# Tuning a minibinder against a Comamonas DUF1877 protein

The starting design was a 63-residue minibinder that sat against a DUF1877 family protein from Comamonas, making contact mainly through its second strand and both helices.

Target sequence: MSVQGLFYALPRHGLRALLVEPSGIDDYLQRHAEQGGPLAMLDQGSWWQQDMQRLSEIEAGVAVDGTLAQHCWAWPADLVTDSAQGLSAITATQLVQRMHAWQKAQDGMPPDIDALRYWVRRQAALRSFWQAAAQRRDAVLLYVV

Starting design: MRTAYVIVKRGGRLVFAIRVRNFNRAKRREALRTIRRLRRRGYEAYYDMSDEGERLFLEYLRM

Predicted complex (target, then binder):
Amino acid sequence: MSVQGLFYALPRHGLRALLVEPSGIDDYLQRHAEQGGPLAMLDQGSWWQQDMQRLSEIEAGVAVDGTLAQHCWAWPADLVTDSAQGLSAITATQLVQRMHAWQKAQDGMPPDIDALRYWVRRQAALRSFWQAAAQRRDAVLLYVV
Amino acid sequence: MRTAYVIVKRGGRLVFAIRVRNFNRAKRREALRTIRRLRRRGYEAYYDMSDEGERLFLEYLRM
């Protein structure tokens, strides 16, 4: 897979500054990656779209125009907080049941246990990322390369 | 050459605003999809191609 989804949590004021001129987002993220900056980042690889579909509480953010990314979406801090509240209501059992239902709908057969564990782990990581961002009152960018 | 502003409010308060340059049919469809999702979650969301949209965007940037 050549398309990679990178989630970044950043200070809410920083998002507003970047939205003045979105072409600056490319350089901003590059500098933080090279310098080991304070940005929290989660790399969801080529399965980012499936991850978001399976955790609909996140809602797709607002599209950001003018970057070099194939896609860029932004969640303001208020939306991050709202989504995190919804994610926190999902129990571990419900998360497993949700992934089971998705795999059954896709394949028409009971899911393989290893595949189920893989997807649950991915969803838990994304949920934890979102919850941590909400706790810091951060905004989130999804940058797809 | 058209510019649009996607405006998001909750409880009458501005939550988010973003400028979309070169607003074409594809960008309009994307904006409308996002607006519909946000409205289902209880946000007041819309796009605005007028001076009012620009005013709200500048207001958001100052928040």
């Amino acid at each position: 897979m050549s398309v990679q989804g990178l989630f970044y949590a950043l200070p809410r004021h920083g998002l507003r500054a970047l939205l003045v001129e979105p072409s600056g987002i490319d350089d901003y993220l590059q500098r933080h990656a090279e310098q080991g900056g304070p940005l929290a980042m989660l790399d969801q690889g080529s399965w980012w779209q499936q991850d978001m579909q399976r955790l609909s509480e996140i809602e797709a953010g607002v599209a950001v125009d003018g970057t070099l990314a194939q896609h860029c979406w932004a969640w303001p801090a208020d939306l991050v907080t709202d989504s995190a509240q919804g994610l926190s209501a999902i129990t571990a059992t419900q998360l497993v049941q949700r992934m089971h239902a998705w795999q059954k709908a896709q394949d028409g057969m009971p899911p393989d246990i290893d595949a189920l564990r893989y997807w649950v782990r991915r969803q838990a990581a994304l949920r934890s990322f979102w919850q941590a961002a909400a706790q810091r009152r951060d905004a989130v960018l999804l940058y797809v390369v | 050459m058209r510019t649009a502003y996607v405006i998001v409010k909750r409880g009458g308060r501005l939550v988010f605003a973003i400028r979309v340059r070169n607003f074409n049919r594809a960008k309009r469809r994307e904006a409308l999809r996002t607006i519909r999702r946000l409205r289902r979650r209880g946000y007041e969301a819309y796009y605005d191609m007028s001076d009012e949209g620009e005013r709200l965007f500048l207001e958001y940037l100052r928040m």

Every structure here was computed, and the effect of each substitution was inferred from the modelled interface rather than measured.

In the middle of the interface, binder Val6, Phe16, Ile18 and Thr34 covered a nonpolar patch formed by target Leu19, Val62, Val64 and Pro76. Binder Leu38 and Tyr43 rested against target Leu79, while the end of helix 2 met target Arg16 and Val20. Around the edge, basic binder side chains paired with target Glu21, Glu59 and Asp65. Each mutant was made from the best design up to that point, called the parent sequence, and compared with it.

## 1. Arg37→Val

Binder Arg37, in helix 1, lay against target Glu59 and Ala60 and formed a salt bridge with the glutamate. What Arg37→Val did to predicted binding was weaken it sharply.

The mutant could not be placed reliably on the target, so there were no new contacts to inspect. Valine cannot form the salt bridge, but shape may have mattered more, since a β-branched side chain tends to fit poorly within a helix. The parent sequence was kept.

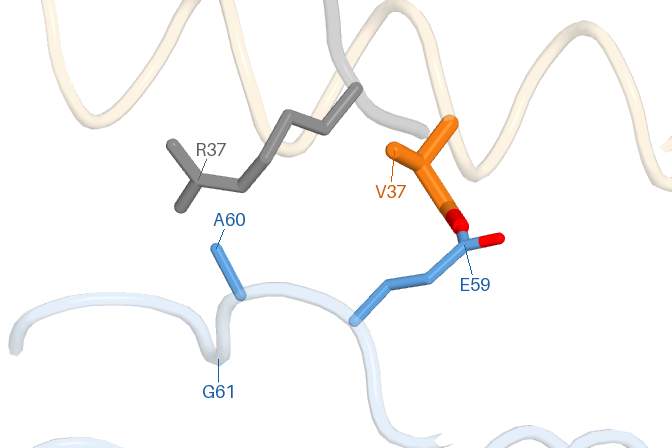
Arg37→Val beside target Glu59, Ala60 and Gly61, with the old side chain in gray, the new one in orange and target residues in blue. In every panel, a dashed line is a polar contact in that particular model; the text goes by what most predictions agree on, which may be fewer bonds.

## 2. Val15→Leu/Phe16→Tyr/Leu38→Glu

On binder strand 2, Val15 touched target Asp78, and Phe16 lay against target Leu19, Val62 and Pro76. Binder Leu38, in helix 1, met target Leu79. Once these substitutions were made, the binder was predicted to grip far more loosely than the parent sequence.

No dependable complex emerged. Putting a hydroxyl into the nonpolar patch and a carboxylate beside a leucine probably carried a desolvation cost, though no single substitution could be blamed.

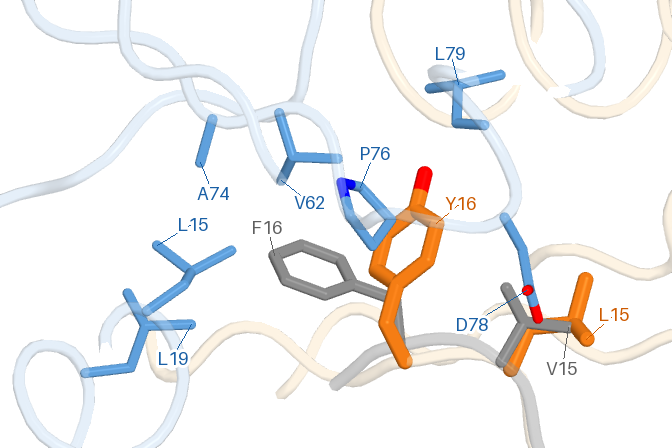
Phe16→Tyr and Val15→Leu, laid onto the earlier design's pose, near target Leu19, Val62, Pro76 and Asp78.

## 3. Tyr43→Glu

Tyr43, in a binder loop, leaned on target Leu79. For the Tyr43→Glu mutant, predicted affinity fell steeply.

Its position on the target was uncertain. Glutamate likely gave the leucine poor cover, and it would have brought negative charge close to target Asp78 and Asp82.

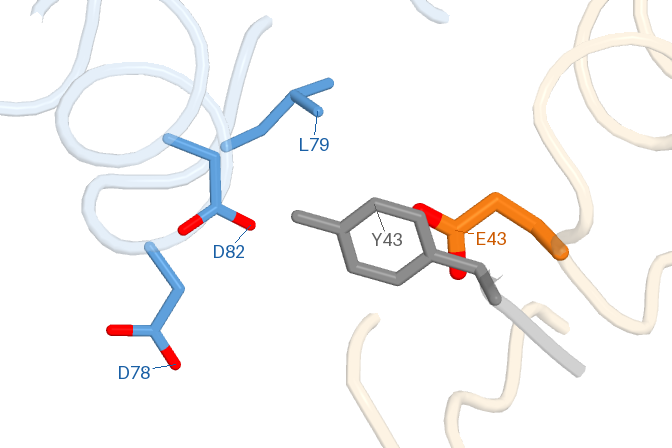
Tyr43→Glu with target Asp78, Leu79 and Asp82.

## 4. Ala17→Val/Leu61→Phe

Binder Ala17, on strand 2, only grazed target Leu19, while binder Leu61, in helix 2, sat against target Val20. The computed effect of the pair was to weaken binding.

There was no trustworthy arrangement to examine. Both substitutions added bulk while staying nonpolar, so crowding at either site was a plausible cause.

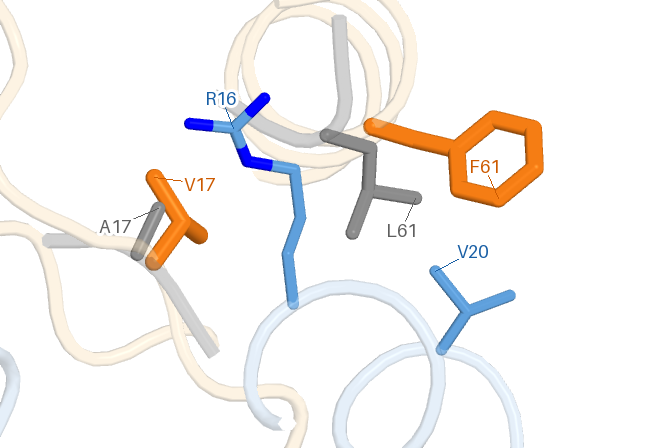
Leu61→Phe and Ala17→Val with target Arg16 and Val20.

## 5. Glu30→His/Arg41→Asn/Phe57→Leu

In helix 1, binder Glu30 touched target Ala63 and hydrogen-bonded to target Trp73. Binder Arg41 hydrogen-bonded to the backbone of target Glu57 and formed a salt bridge with target Glu59, and binder Phe57, in helix 2, brushed target Leu19. With all three replaced, the expected grip was much looser.

The mutant had no well-defined binding mode. Asparagine lacks the reach and charge of arginine, and histidine may not have kept the bond to tryptophan, but the three effects could not be separated.

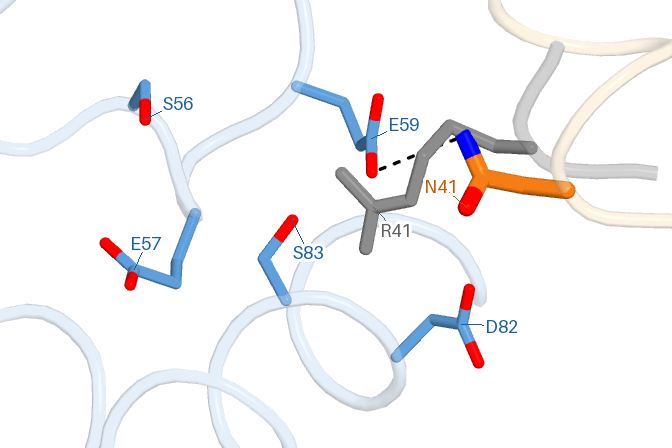
Arg41→Asn with target Glu57, Glu59 and Asp82.

## 6. Phe57→Met

Here binder Phe57, with its marginal contact to target Leu19, was changed alone. For this mutant, modelled affinity dropped far below that of the parent sequence.

No reliable complex was found, and so faint a contact did not explain the loss. The ring may have supported the binder's own fold, holding helix 2 in position.

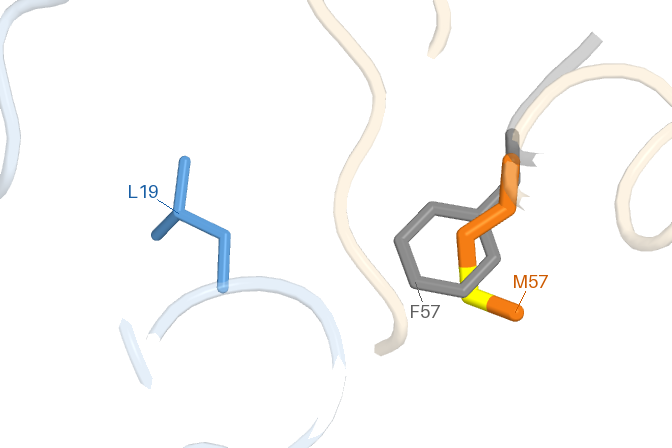
Phe57→Met near target Leu19.

## 7. Lys27→Arg/Arg37→Trp/Leu61→Thr

Binder Lys27, in helix 1, formed a salt bridge with target Asp65. Binder Arg37 lay over target Glu59 and Ala60, and binder Leu61 met target Val20. Together, these substitutions greatly weakened predicted binding.

The mutant's placement was unresolved. A bulky indole beside the target loop or a hydroxyl facing target Val20 could have been responsible, and even the conservative change to arginine could not be cleared.

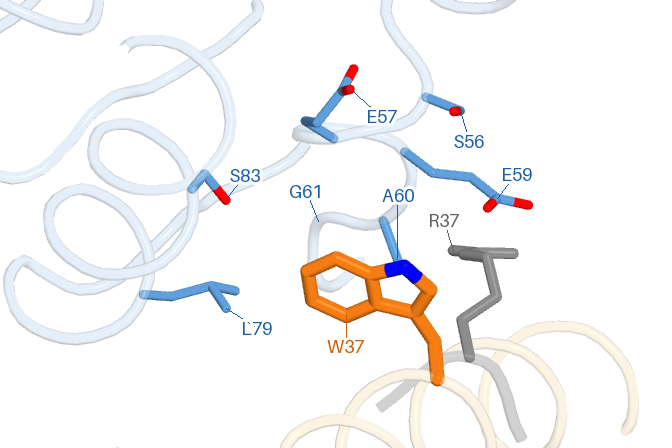
Arg37→Trp with target Glu57, Glu59, Ala60 and Leu79.

## 8. Val20→Thr/Met63→Gln

The binder's own Val20, on strand 2, scarcely reached target Asp65, and its terminal Met63 made a backbone hydrogen bond to target Arg16. Once both were changed, the binder was predicted to grip more tightly.

Thr20 now rested against target Asp65, and Gln63 kept the backbone bond. Threonine has roughly valine's shape, with a hydroxyl that probably made it a better neighbor for a carboxylate, although glutamine may also have contributed. This mutant became the parent sequence.

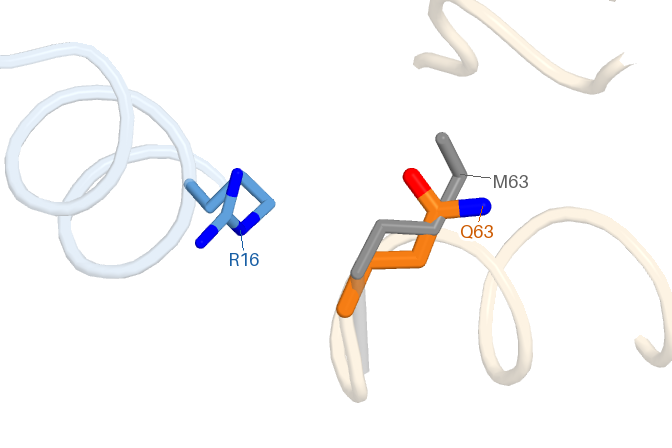
Met63→Gln beside target Arg16.

## 9. Arg41→Lys

In the new parent sequence, binder Arg41 hydrogen-bonded to the backbone of target Glu57. For the Arg41→Lys mutant, predicted affinity fell.

Lysine lay against target Glu59 and Leu79 but did not make that bond. Since the charge was unchanged, the position seemed to depend on the reach and hydrogen-bonding geometry of the guanidinium group. Arginine stayed.

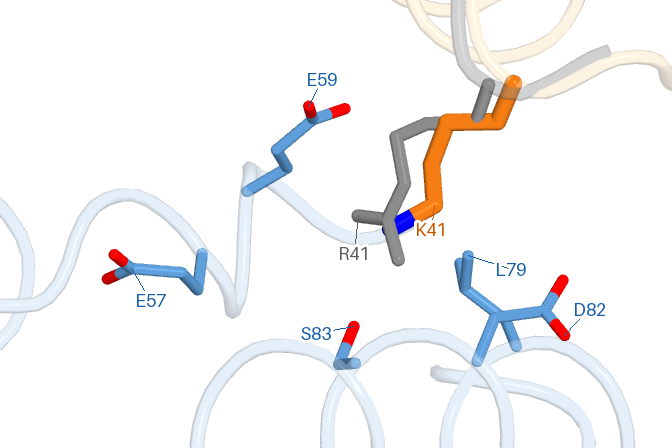
Arg41→Lys with target Glu57, Glu59 and Leu79.

## 10. Thr3→Glu/Gln63→Arg

Binder Thr3, on strand 1, had no consistent contact with the target, and binder Gln63 bonded through its backbone to target Arg16. What this pair did to modelled binding was weaken it severely.

No credible docking resulted. Repulsion between the new arginine and target Arg16 was one possibility, and an effect of glutamate on the binder's sheet was another.

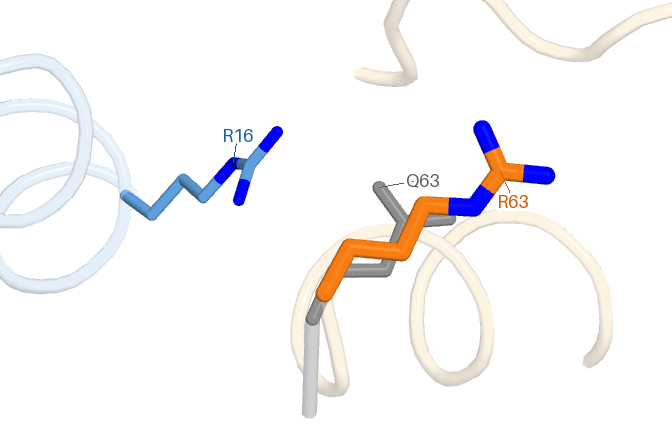
Gln63→Arg beside target Arg16.

## 11. Ile18→Val/Thr34→Ser/Arg37→Ala

Binder Ile18, on strand 2, touched target Leu19 and Val64. In helix 1, binder Thr34 hydrogen-bonded to the backbone of target Gly61 and touched target Val62, while binder Arg37 now simply lay against target Glu59. With these three substitutions made, the expected grip was tighter.

Val18 shifted its contact to target Val62, and Ser34 and Ala37 kept their predecessors' contacts. Binder Phe16 gained target Leu15, binder Glu30 settled against target Trp73, and binder Arg21 added a backbone hydrogen bond to target Asp65, though binder Val15 left target Asp78.

Smaller side chains may have let the surfaces seat more closely, with credit belonging to the set. Position 37 evidently did not require arginine here, and alanine suits a helix better than the valine tried earlier. All three were carried forward.

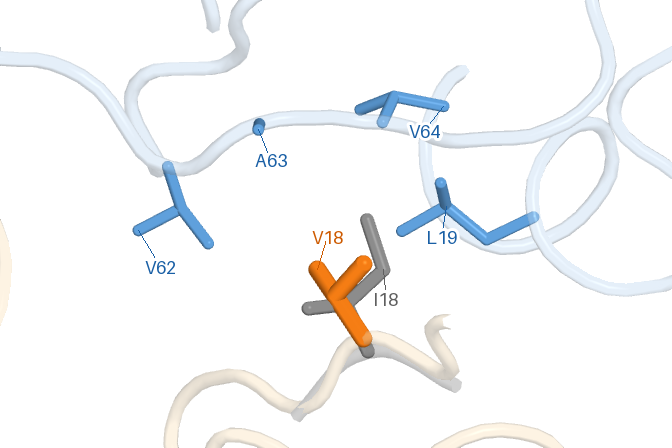
Ile18→Val with target Leu19, Val62, Ala63 and Val64.

## 12. Leu61→Trp

Binder Leu61 now touched both Leu19 and Val20 of the target. For the Leu61→Trp mutant, computed affinity fell a long way.

Tryptophan kept both contacts and added target Arg16, and binder Arg19 gained a salt bridge with target Glu21, so the contacts alone did not explain the result. As suspected with phenylalanine, a large ring may have fitted awkwardly against this target helix. It was not kept.

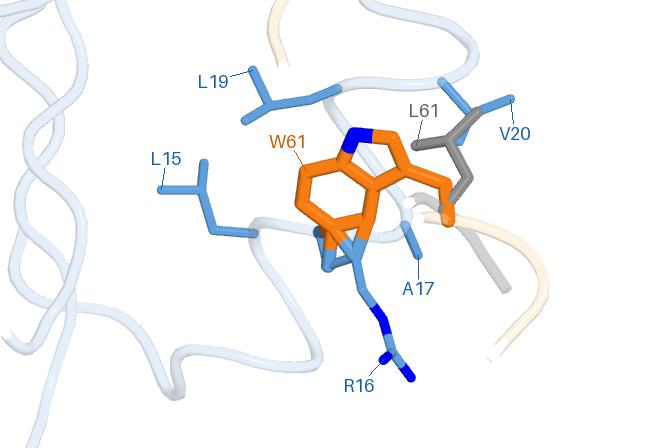
Leu61→Trp with target Arg16, Leu19 and Val20.

## 13. Thr3→Ile

Binder Thr3 still had no lasting contact with the target. Changing it to isoleucine left predicted binding about as it was.

Isoleucine made no stable contact either, and binder Val18 lost its contact with target Val62 at no evident cost. Swapping one β-branched residue for another probably suited the strand. The parent sequence retained threonine.

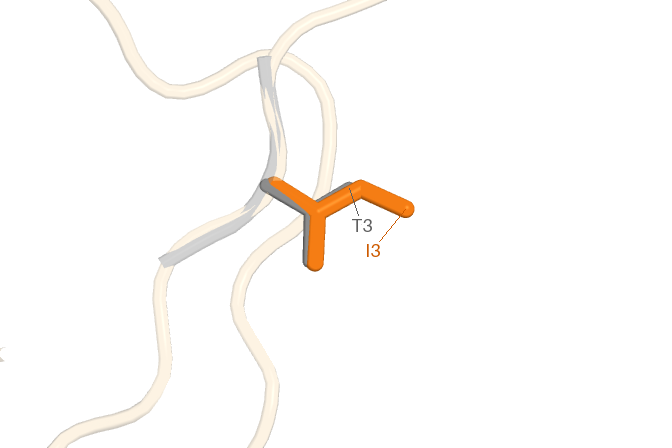
Thr3→Ile, with no target residue close enough to be drawn.

## 14. Phe16→Trp/Arg19→Glu/Ser34→Ile

Binder Phe16 was nested among target Leu15, Leu19, Val62, Ala74 and Pro76, while binder Arg19, on the same strand, skimmed target Val20 and Asp65. Binder Ser34 bonded to the backbone of target Gly61 and touched target Val62. Once these were replaced, the binder was predicted to hold on far more loosely.

No bound geometry could be trusted. Tryptophan may have overfilled the pocket, isoleucine removed a hydroxyl, and glutamate reversed a charge near acidic target residues. Any of these could have contributed.

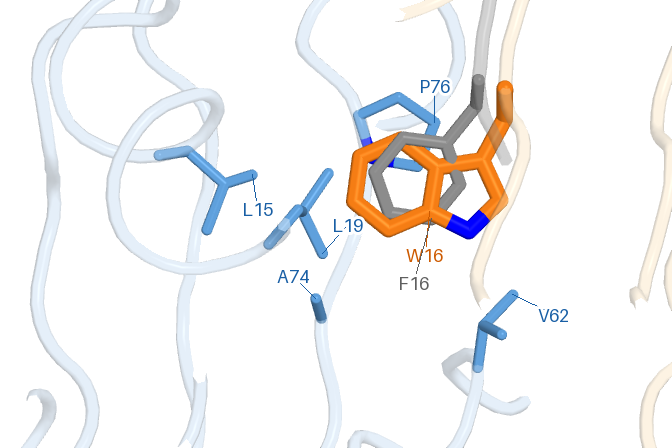
Phe16→Trp among target Leu15, Leu19, Val62, Ala74 and Pro76.

## 15. Arg33→Leu

Binder Arg33, in helix 1, rested on target Ala60. For the Arg33→Leu mutant, predicted affinity stayed roughly level.

Leucine made no persistent contact, which suggested that this peripheral interaction had contributed little. The parent sequence was unchanged.

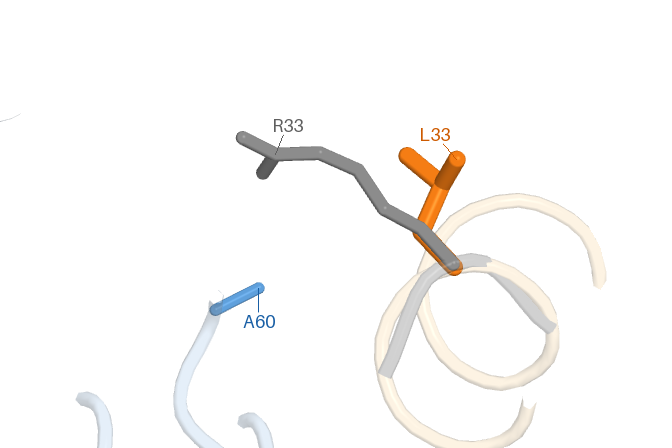
Arg33→Leu near target Ala60.

## 16. Tyr43→Gln/Gln63→Asp

Binder Tyr43 lay against target Asp78 and Leu79, hydrogen-bonding to their backbones and to target Asp82. Binder Gln63 held its backbone bond to target Arg16. The effect of these substitutions was to weaken predicted binding.

Gln43 still touched target Leu79 and bonded to target Asp82, but lost tyrosine's other contacts. Asp63 kept the terminal bond. Elsewhere, binder Arg21 traded its backbone bond to target Asp65 for a salt bridge with target Glu21, binder Ser34 left target Val62, and binder Arg41 lost a bond to the backbone of target Asp82. Removing the ring may have shifted the binder, although the aspartate's role was not isolated. Neither substitution was kept.

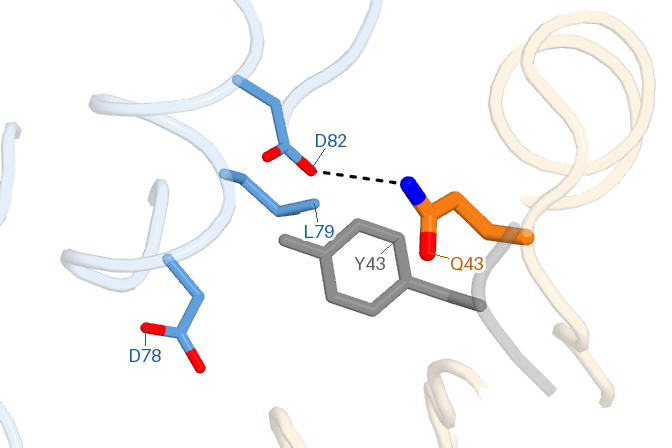
Tyr43→Gln with target Asp78, Leu79 and Asp82.

## 17. Leu61→Val

Binder Leu61, at the end of helix 2, lay against target Leu19 and Val20. Once Leu61→Val was made, the binder was expected to grip more tightly than the parent sequence.

Valine touched only target Val20, and binder Arg21 lost its backbone bond to target Asp65, so added contacts did not account for the gain. A compact nonpolar side chain probably fitted best, consistent with the losses in mutants carrying phenylalanine, tryptophan or threonine here. β-branching may also have cost little so near the chain's end. This mutant became the parent sequence.

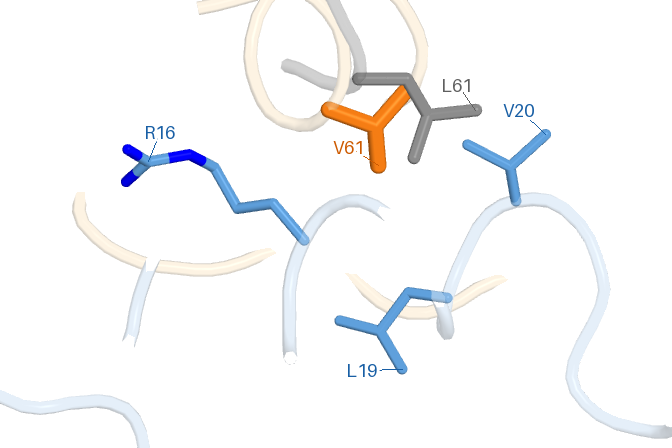
Leu61→Val with target Arg16, Leu19 and Val20.

## The resulting design and what the target wants

The best design was mutant 17, carrying Ile18→Val/Val20→Thr/Thr34→Ser/Arg37→Ala/Leu61→Val/Met63→Gln. Its predicted binding was far better than the starting design's, and its interface was modelled with confidence.

Final sequence: MRTAYVIVKRGGRLVFAVRTRNFNRAKRREALRSIRALRRRGYEAYYDMSDEGERLFLEYVRQ

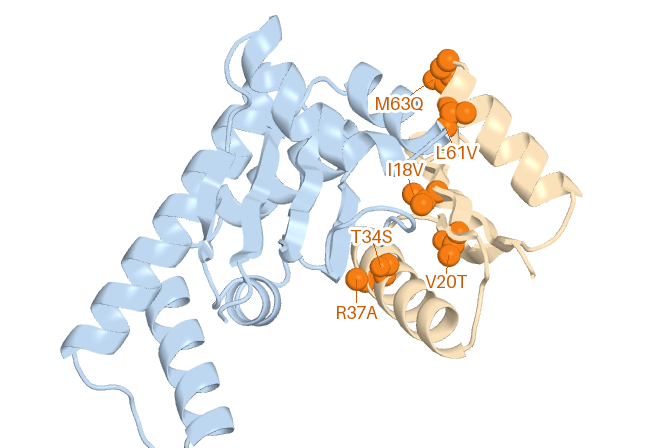
The whole final complex, with the target in pale blue, the binder in pale orange and side chains that differ from the start as orange spheres.

The predictions favored a nonpolar center, with binder Phe16 in the pocket formed by target Leu15, Leu19, Val62, Ala74 and Pro76, supported by binder Val6 and Val18. Target Leu79 was best covered by binder Leu38 and the ring of Tyr43. Compact side chains were favored at binder position 61 and, as a group, at 18, 34 and 37, with Ser34 bonding to the backbone of target Gly61.

Around the largely acidic rim, the predictions favored basic and polar partners. In the final model, binder Arg10, Arg13, Lys27 and Arg40 paired with target Asp82, Asp78, Asp65 and Glu59, respectively, although none was tested alone. Binder Arg41, preferred over lysine, reached the backbones of target Glu57 and Asp82. Binder Thr20, Glu30 and Gln63 met target Asp65, Trp73 and Arg16, respectively.

Single substitutions argued against valine at binder position 37, glutamate at 43, methionine in place of Phe57 and tryptophan at 61. Combined mutants argued more tentatively against larger rings at 16, acids at 19 or 38, isoleucine at 34 and arginine at 63. Overall, the predictions favored side chains sized to their sites, even where a larger one touched more of the target.